Interviewer: A tryptophan sits on one strand of this site, beside a valine from another. The target is a bacterial MaoC-like domain-containing protein, and the binder is a nanobody.

Target sequence: MTEKLRFDEIELGYEIPPQSKGINQEKITRNAEASLDYNPIHIDPEYCRKINLLGKGTTIAHGMMTLSFMGKIVTDWAYPAGGYMKSLEGKFTAPVRPGEEITVHAVVTEKHYMAKNEDNFVVLDVWCENQDKTKVSVGKASAVIPH

Starting nanobody: DVQLVESGGGLVQAGGSLRVSCAASGRTSDLRQMGWFRQAPGKEREFVAAIILSPDITYYADSVKGRFTISRDSAKNTVYLQMNSLKPEDTAVYYCAARGRDSPEGGSFRDAVSYWGQGTQVTVSS

A model of the two together, with the target as the first chain:
Amino acid sequence: MTEKLRFDEIELGYEIPPQSKGINQEKITRNAEASLDYNPIHIDPEYCRKINLLGKGTTIAHGMMTLSFMGKIVTDWAYPAGGYMKSLEGKFTAPVRPGEEITVHAVVTEKHYMAKNEDNFVVLDVWCENQDKTKVSVGKASAVIPH
Amino acid sequence: DVQLVESGGGLVQAGGSLRVSCAASGRTSDLRQMGWFRQAPGKEREFVAAIILSPDITYYADSVKGRFTISRDSAKNTVYLQMNSLKPEDTAVYYCAARGRDSPEGGSFRDAVSYWGQGTQVTVSS
Repeated sequence: MTEKLRFDEIELGYEIPPQSKGINQEKITRNAEASLDYNPIHIDPEYCRKINLLGKGTTIAHGMMTLSFMGKIVTDWAYPAGGYMKSLEGKFTAPVRPGEEITVHAVVTEKHYMAKNEDNFVVLDVWCENQDKTKVSVGKASAVIPH
Repeated sequence: DVQLVESGGGLVQAGGSLRVSCAASGRTSDLRQMGWFRQAPGKEREFVAAIILSPDITYYADSVKGRFTISRDSAKNTVYLQMNSLKPEDTAVYYCAARGRDSPEGGSFRDAVSYWGQGTQVTVSS
């Protein structure tokens, strides 16, 4: 049995160990099927080659995919402690293309002590960058962590 | 490797403002995080503020939040600490600190500092 993280043990500036994921067309198309978002910019390489909206002639991943990666790094950290993600918001700052590797980062930037200890939460700044260190998504999450 | 040089310290009256600077030189492309610690006489060195370089994420000790602002000028490899509403208890030597890209990922800034400056004195009089 591993020792459970407790709220009072969390330091400001704590960085969750980064997570990386490879992106390919199969994953993007599977996300289209799961989300029912079949916009041709995600699933039709020939359309993207002709329209070339974003300058590279490739499909792009759904923005929700990197948002979900940001959610995952937080929930993987909070869940074993008996906690949960309270909120997540993000912005998509560059396209993600097939063949890219996305690394997700999170850092604790605020601690909030509430009247009830069960409501104590942290705020995390979260972001995704590709293999070239280009930011593709940025966001903030909050997570309740038990005392 | 990397040298950190603080400047801008001095004497200021309570309620006043002061800006300290930290210029980084050498292999600055290796830096991923910079920040400030301070040490008052007879006390341990304590964390003040930090900035994660790209995407410029900042965070602060509770004792200075709302009064101090950390920022940087990426063109000059310089980090600033703007200190407003200064109190006598802010009196300390302020040290610039930096974390390099070859330190282990994850964990806290305090445990991963690779480079320290020499310090600059800030004195807040009543």

Numbering each chain sequentially, with no antibody scheme, that tryptophan is target W127. What surrounds it?

Designer: The nanobody's CDR2 loop rests against it and V107, while CDR1 and CDR3 meet a stretch running from target E11 to P18. All structures and binding outcomes here are computed, and none is measured.

Interviewer: The first candidate makes P55D and Y59D in CDR2. Binder P55 lies against target W127 and K135, and Y59 covers L12, G13 and T109. What happens?

Designer: Predicted binding is far weaker, and no reliable binding arrangement emerges. Charged groups probably suit these largely nonpolar contacts poorly, though either change could be responsible.

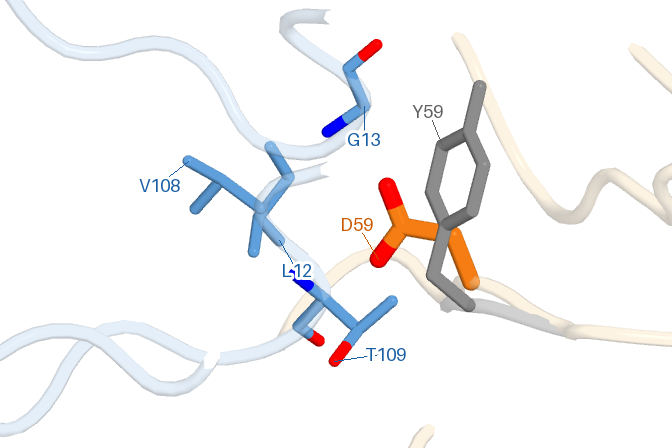
Y59D laid onto the parent's pose near L12, G13 and T109, with the old side chain gray, the new one orange and target residues blue. Only one of the repeated predictions is pictured each time, with dashes for its possible hydrogen bonds; the text counts only contacts that most of the models share.

Interviewer: What about S54D and D56E in CDR2, with E105L in CDR3?

Designer: S54 only grazes target W127, D56 has no lasting contact, and E105 lies on target P18. This candidate ranks higher and becomes the parent sequence. D54 forms a salt bridge with target K135, L105 stays on P18, and E56 remains unengaged. The charge pair and a greasier partner for proline could both help.

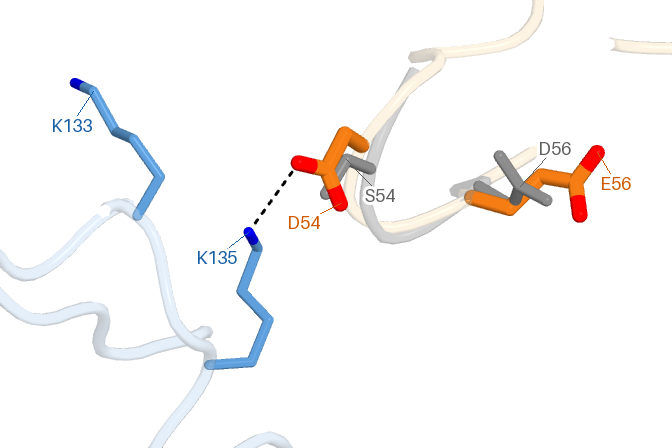
S54D and D56E with target K133 and K135.

Interviewer: Next come D54Y, P55S and T58K, all in CDR2.

Designer: D54 pairs with target K135, P55 touches W127 and K135, and T58 brushes T109. Together the changes are predicted to impair binding severely, leaving no dependable pose. Removing both the charge and the rigid proline may unsettle the loop, but their effects cannot be separated.

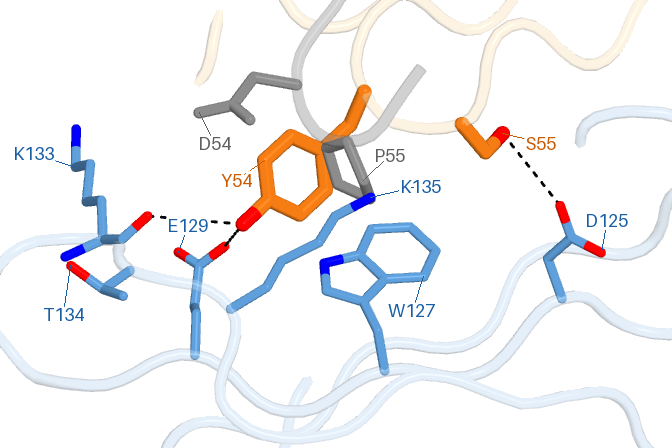
D54Y and P55S near target W127, E129 and K135.

Interviewer: And Q33T in CDR1, E56D in CDR2 and S114A in CDR3?

Designer: Q33 just reaches target E15, and the others make no steady contact. The candidate ranks lower. The replacements are similarly peripheral, yet two salt bridges disappear: binder D54 to target K135, and binder R110 to target E11. G106 gains a backbone hydrogen bond with E15. The lost bridges may matter, but local contacts don't explain why they go.

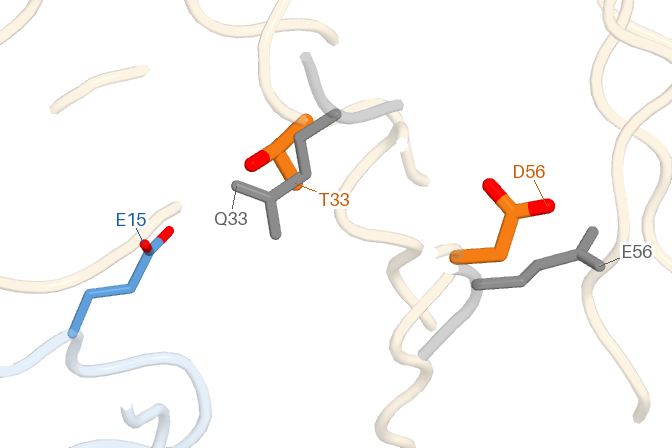
Q33T and E56D with target E15.

Interviewer: What does D54Q do alone, replacing the partner of target K135?

Designer: The modelled interaction gets weaker. Q54 finds no steady partner, and neighboring P55 also loses touch with K135. Glutamine is polar but neutral, so this single change suggests that the negative charge helps hold the loop against the lysine.

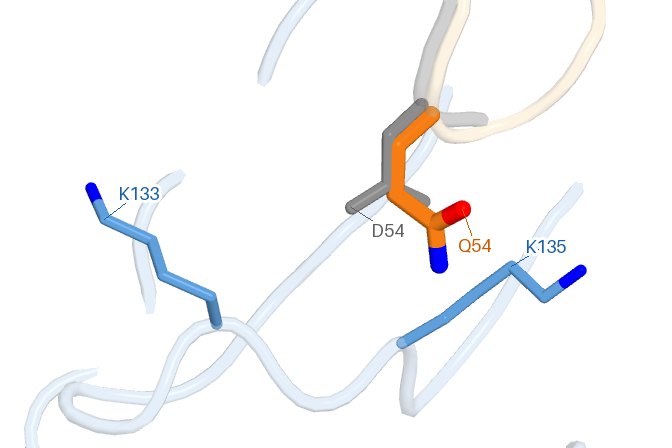
D54Q with target K133 and K135.

Interviewer: Another candidate combines D54Y and Y59E with G106R in CDR3.

Designer: D54 bridges to target K135, Y59 lies over L12, G13 and T109, and G106 skims E15, P17 and P18. Predicted binding is much weaker, and the complex cannot be placed with confidence. Losing the bridge, charging a packing position and crowding a glycine's space are all plausible causes.

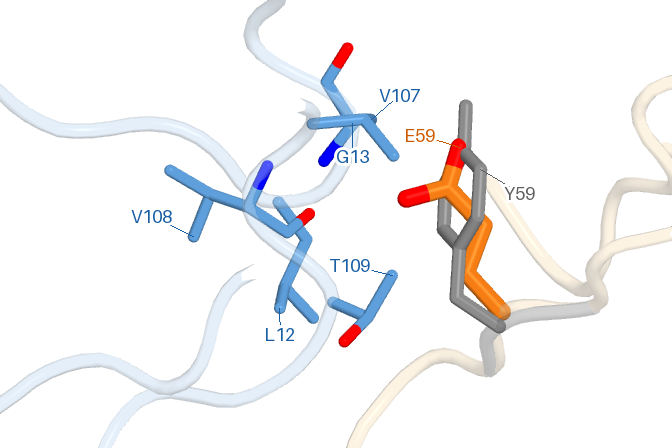
Y59E laid onto the parent's pose near target L12, G13 and T109.

Interviewer: How do L105I, S108R and R110T fare in CDR3?

Designer: L105 rests on target P18. S108 packs and hydrogen-bonds with target E11, and R110 forms a salt bridge to it. This candidate ranks far lower. I105 still touches P18, T110 disengages, and R108 takes over the bridge to E11. Position 108 may favor a small polar residue, but the contacts don't account for so large a drop.

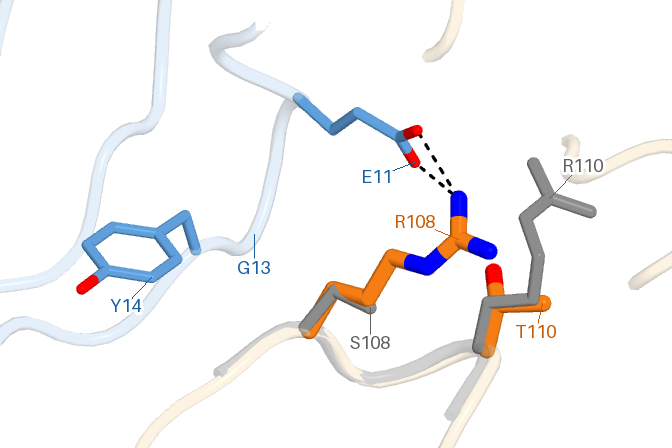
S108R and R110T near target E11, G13 and Y14.

Interviewer: Then there are D54G, Y59L and R110K.

Designer: D54 and R110 bridge to target K135 and E11 respectively, and Y59 covers L12, G13 and T109. The modelled interaction gets much weaker, with no trustworthy pose. Leucine preserves hydrophobicity and lysine preserves charge, but both alter shape, while glycine removes the acid entirely. No single change can be blamed.

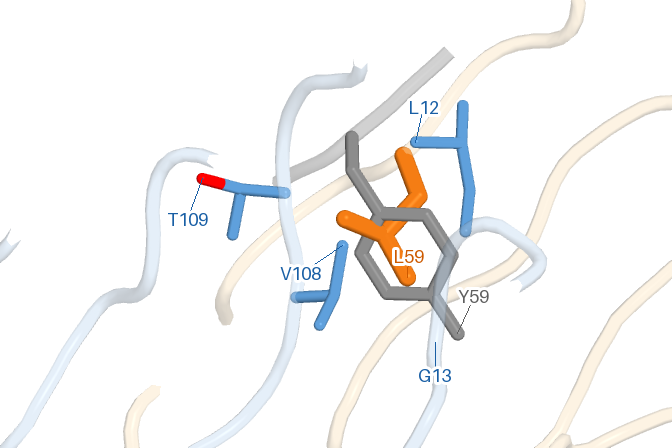
Y59L near target L12, G13 and T109.

Interviewer: What about I57M alone? That CDR2 isoleucine sits against target V107, D125 and W127.

Designer: It is predicted to impair binding sharply, and no convincing complex forms. Methionine is also hydrophobic, but it is longer, unbranched and more flexible. The likely lesson is that this spot needs isoleucine's compact shape as well as its greasiness.

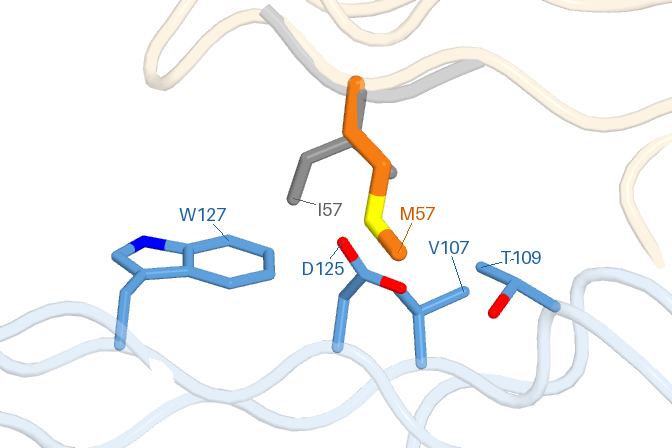
I57M laid onto the parent's pose near target V107, D125 and W127.

Interviewer: Consider P55V, S108A and R110H.

Designer: P55 touches target W127 and K135, while S108 and R110 make polar contacts with E11. Predicted binding is weaker. V55 keeps only W127, A108 packs without its hydrogen bond, and H110 packs and hydrogen-bonds with E11 in place of the salt bridge. Binder Q33 and G106 gain hydrogen bonds to target E15, but G107 loses its own, and the D54 bridge goes. The losses apparently outweigh the gains.

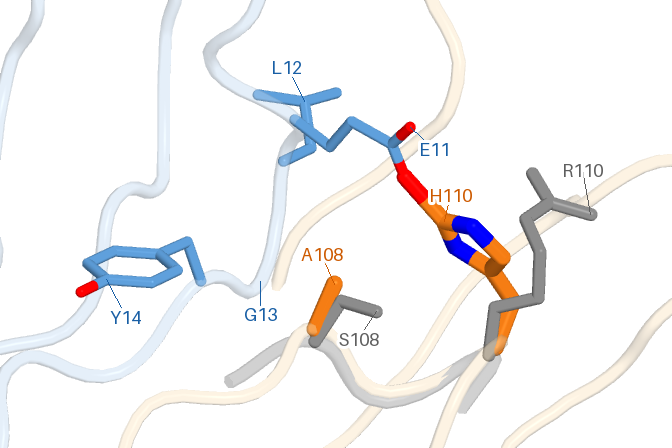
S108A and R110H near target E11, L12 and G13.

Interviewer: And L105F, where the leucine rests on target P18?

Designer: The modelled interaction gets stronger, so this becomes the parent sequence. F105 touches both E15 and P18, and binder G106 adds a backbone hydrogen bond with E15. A flat aromatic ring probably covers this surface better. The gain comes despite losing the bridge from R110 to E11, so that pair looks dispensable.

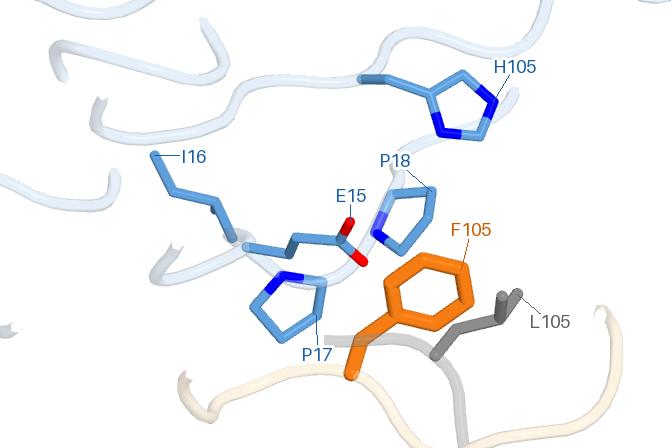
L105F with target E15, P17 and P18.

Interviewer: Now take I57N, Y59R and G107H.

Designer: In this parent, I57 contacts target D125 and W127, Y59 covers L12, G13 and T109, and G107 in CDR3 hydrogen-bonds backbone to backbone with E15. The candidate ranks much lower and has no credible pose. Making two packing residues polar or charged is a likely cause, though histidine's part is unknown.

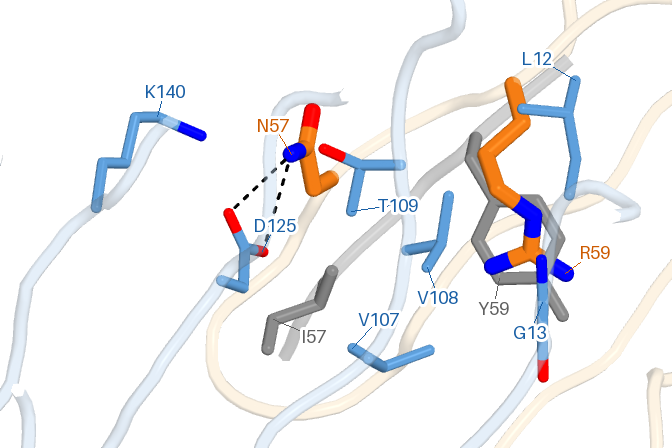
Y59R and I57N near target L12, G13, V107 and D125.

Interviewer: What does P55W do, where proline meets target W127 and K135?

Designer: It is predicted to impair binding. W55 keeps both contacts and reaches E129, and binder G106 gains a hydrogen bond to target Y14, but D54 loses its bridge to K135. Proline may shape the turn that positions the aspartate, and extra contact seems not to compensate.

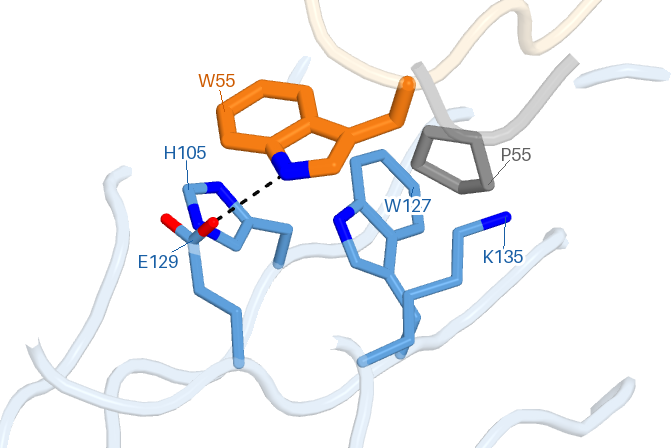
P55W with target W127, E129 and K135.

Interviewer: How about F105W with G107K?

Designer: F105 lies on target E15 and P18, and G107 bonds to E15's backbone. Predicted binding is stronger, and both changes enter the parent sequence. W105 extends onto P17, while K107 keeps the backbone bond. Binder Q33 gains a hydrogen bond to E15, framework F47 meets L12, and I52 meets W127, although S108 loses a hydrogen bond to E11. The broader ring plausibly helps, but lysine may contribute too.

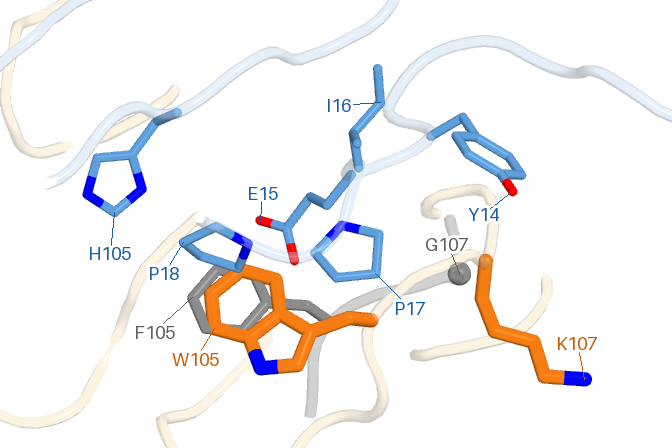
F105W and G107K near target E15, P17 and P18.

Interviewer: And S108V? The serine still packs against target E11 and hydrogen-bonds to its backbone.

Designer: That ranks lower. V108 touches E11, G13 and Y14 but has no hydroxyl to bond with. Binder I57 gains contact with target V107, and binder W105 with target H105. However, Q33 loses its bond to E15, R99 loses its bond to G13's backbone, and F47 leaves L12. The branched side chain probably shifts a closely fitted loop.

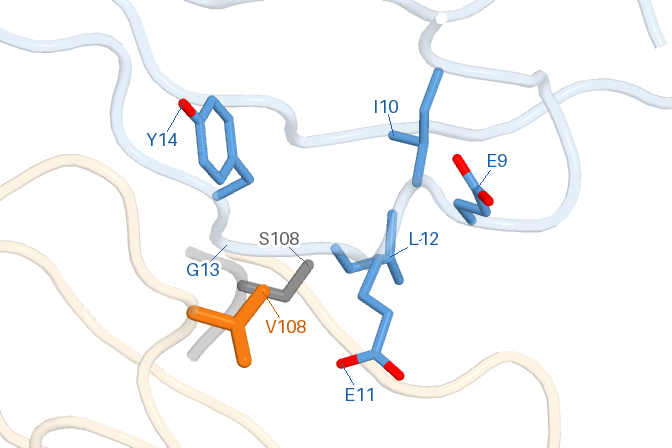
S108V near target E11, G13 and Y14.

Interviewer: What of R32K in CDR1, where arginine forms a salt bridge with target E15?

Designer: The modelled interaction gets weaker. K32 keeps the bridge, but Q33 loses its bond to E15, and binder F109 loses its backbone bond with L12. S108 trades its bond to E11's backbone for another with that residue. Arginine's broad charged group may organize this network better than lysine can.

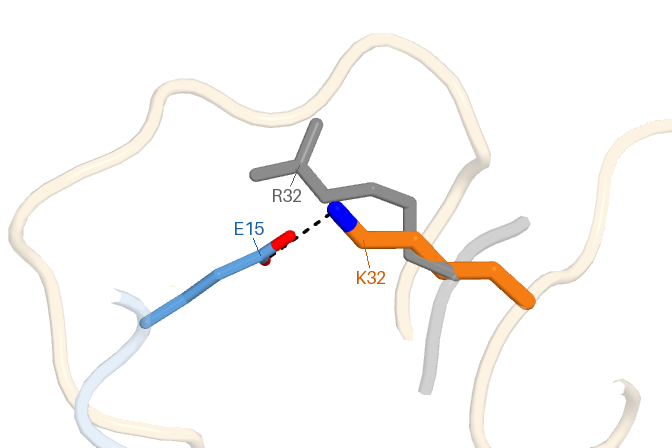
R32K with target E15.

Interviewer: Which design comes out best overall?

Designer: The one carrying S54D, D56E, E105W and G107K. It ranks far higher than the start, with a confidently predicted interface.

Final nanobody: DVQLVESGGGLVQAGGSLRVSCAASGRTSDLRQMGWFRQAPGKEREFVAAIILDPEITYYADSVKGRFTISRDSAKNTVYLQMNSLKPEDTAVYYCAARGRDSPWGKSFRDAVSYWGQGTQVTVSS

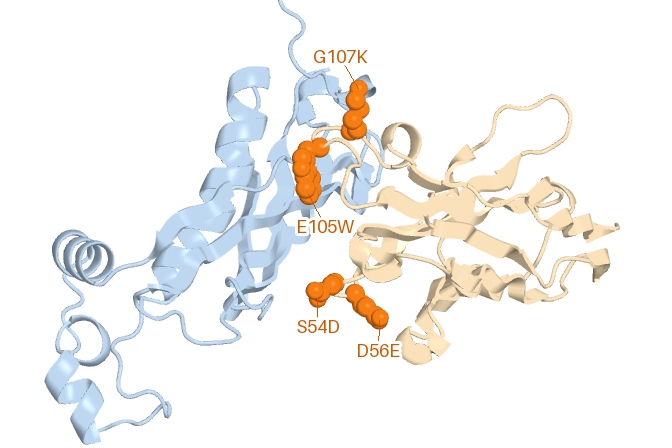
The final complex, with the target pale blue, the binder pale orange and side chains that differ from the start as orange spheres.

Interviewer: So what does this target want from a binder?

Designer: Around target W127 and V107, the predictions favor compact packing from binder I52, P55 and I57, with an acid at 54 to meet K135, even though target E129 is close. They favor keeping Y59 over L12, G13 and T109, although it never changes alone, with F47 also on L12.

Target E15 is the polar hub, taking salt bridges from binder R32 and R99, a hydrogen bond from Q33, and backbone bonds from positions 106 and 107. Beside it, the predictions favor a large aromatic at 105 over P17 and P18, and a small serine at 108 against E11, with F109 bonding to L12's backbone.

They disfavor removing the charge at 54, replacing the proline at 55, putting charges on the CDR2 packing positions, and adding bulk at 108. Even mild swaps such as I57M and R32K weaken predicted binding, so shape appears to count as much as chemical class.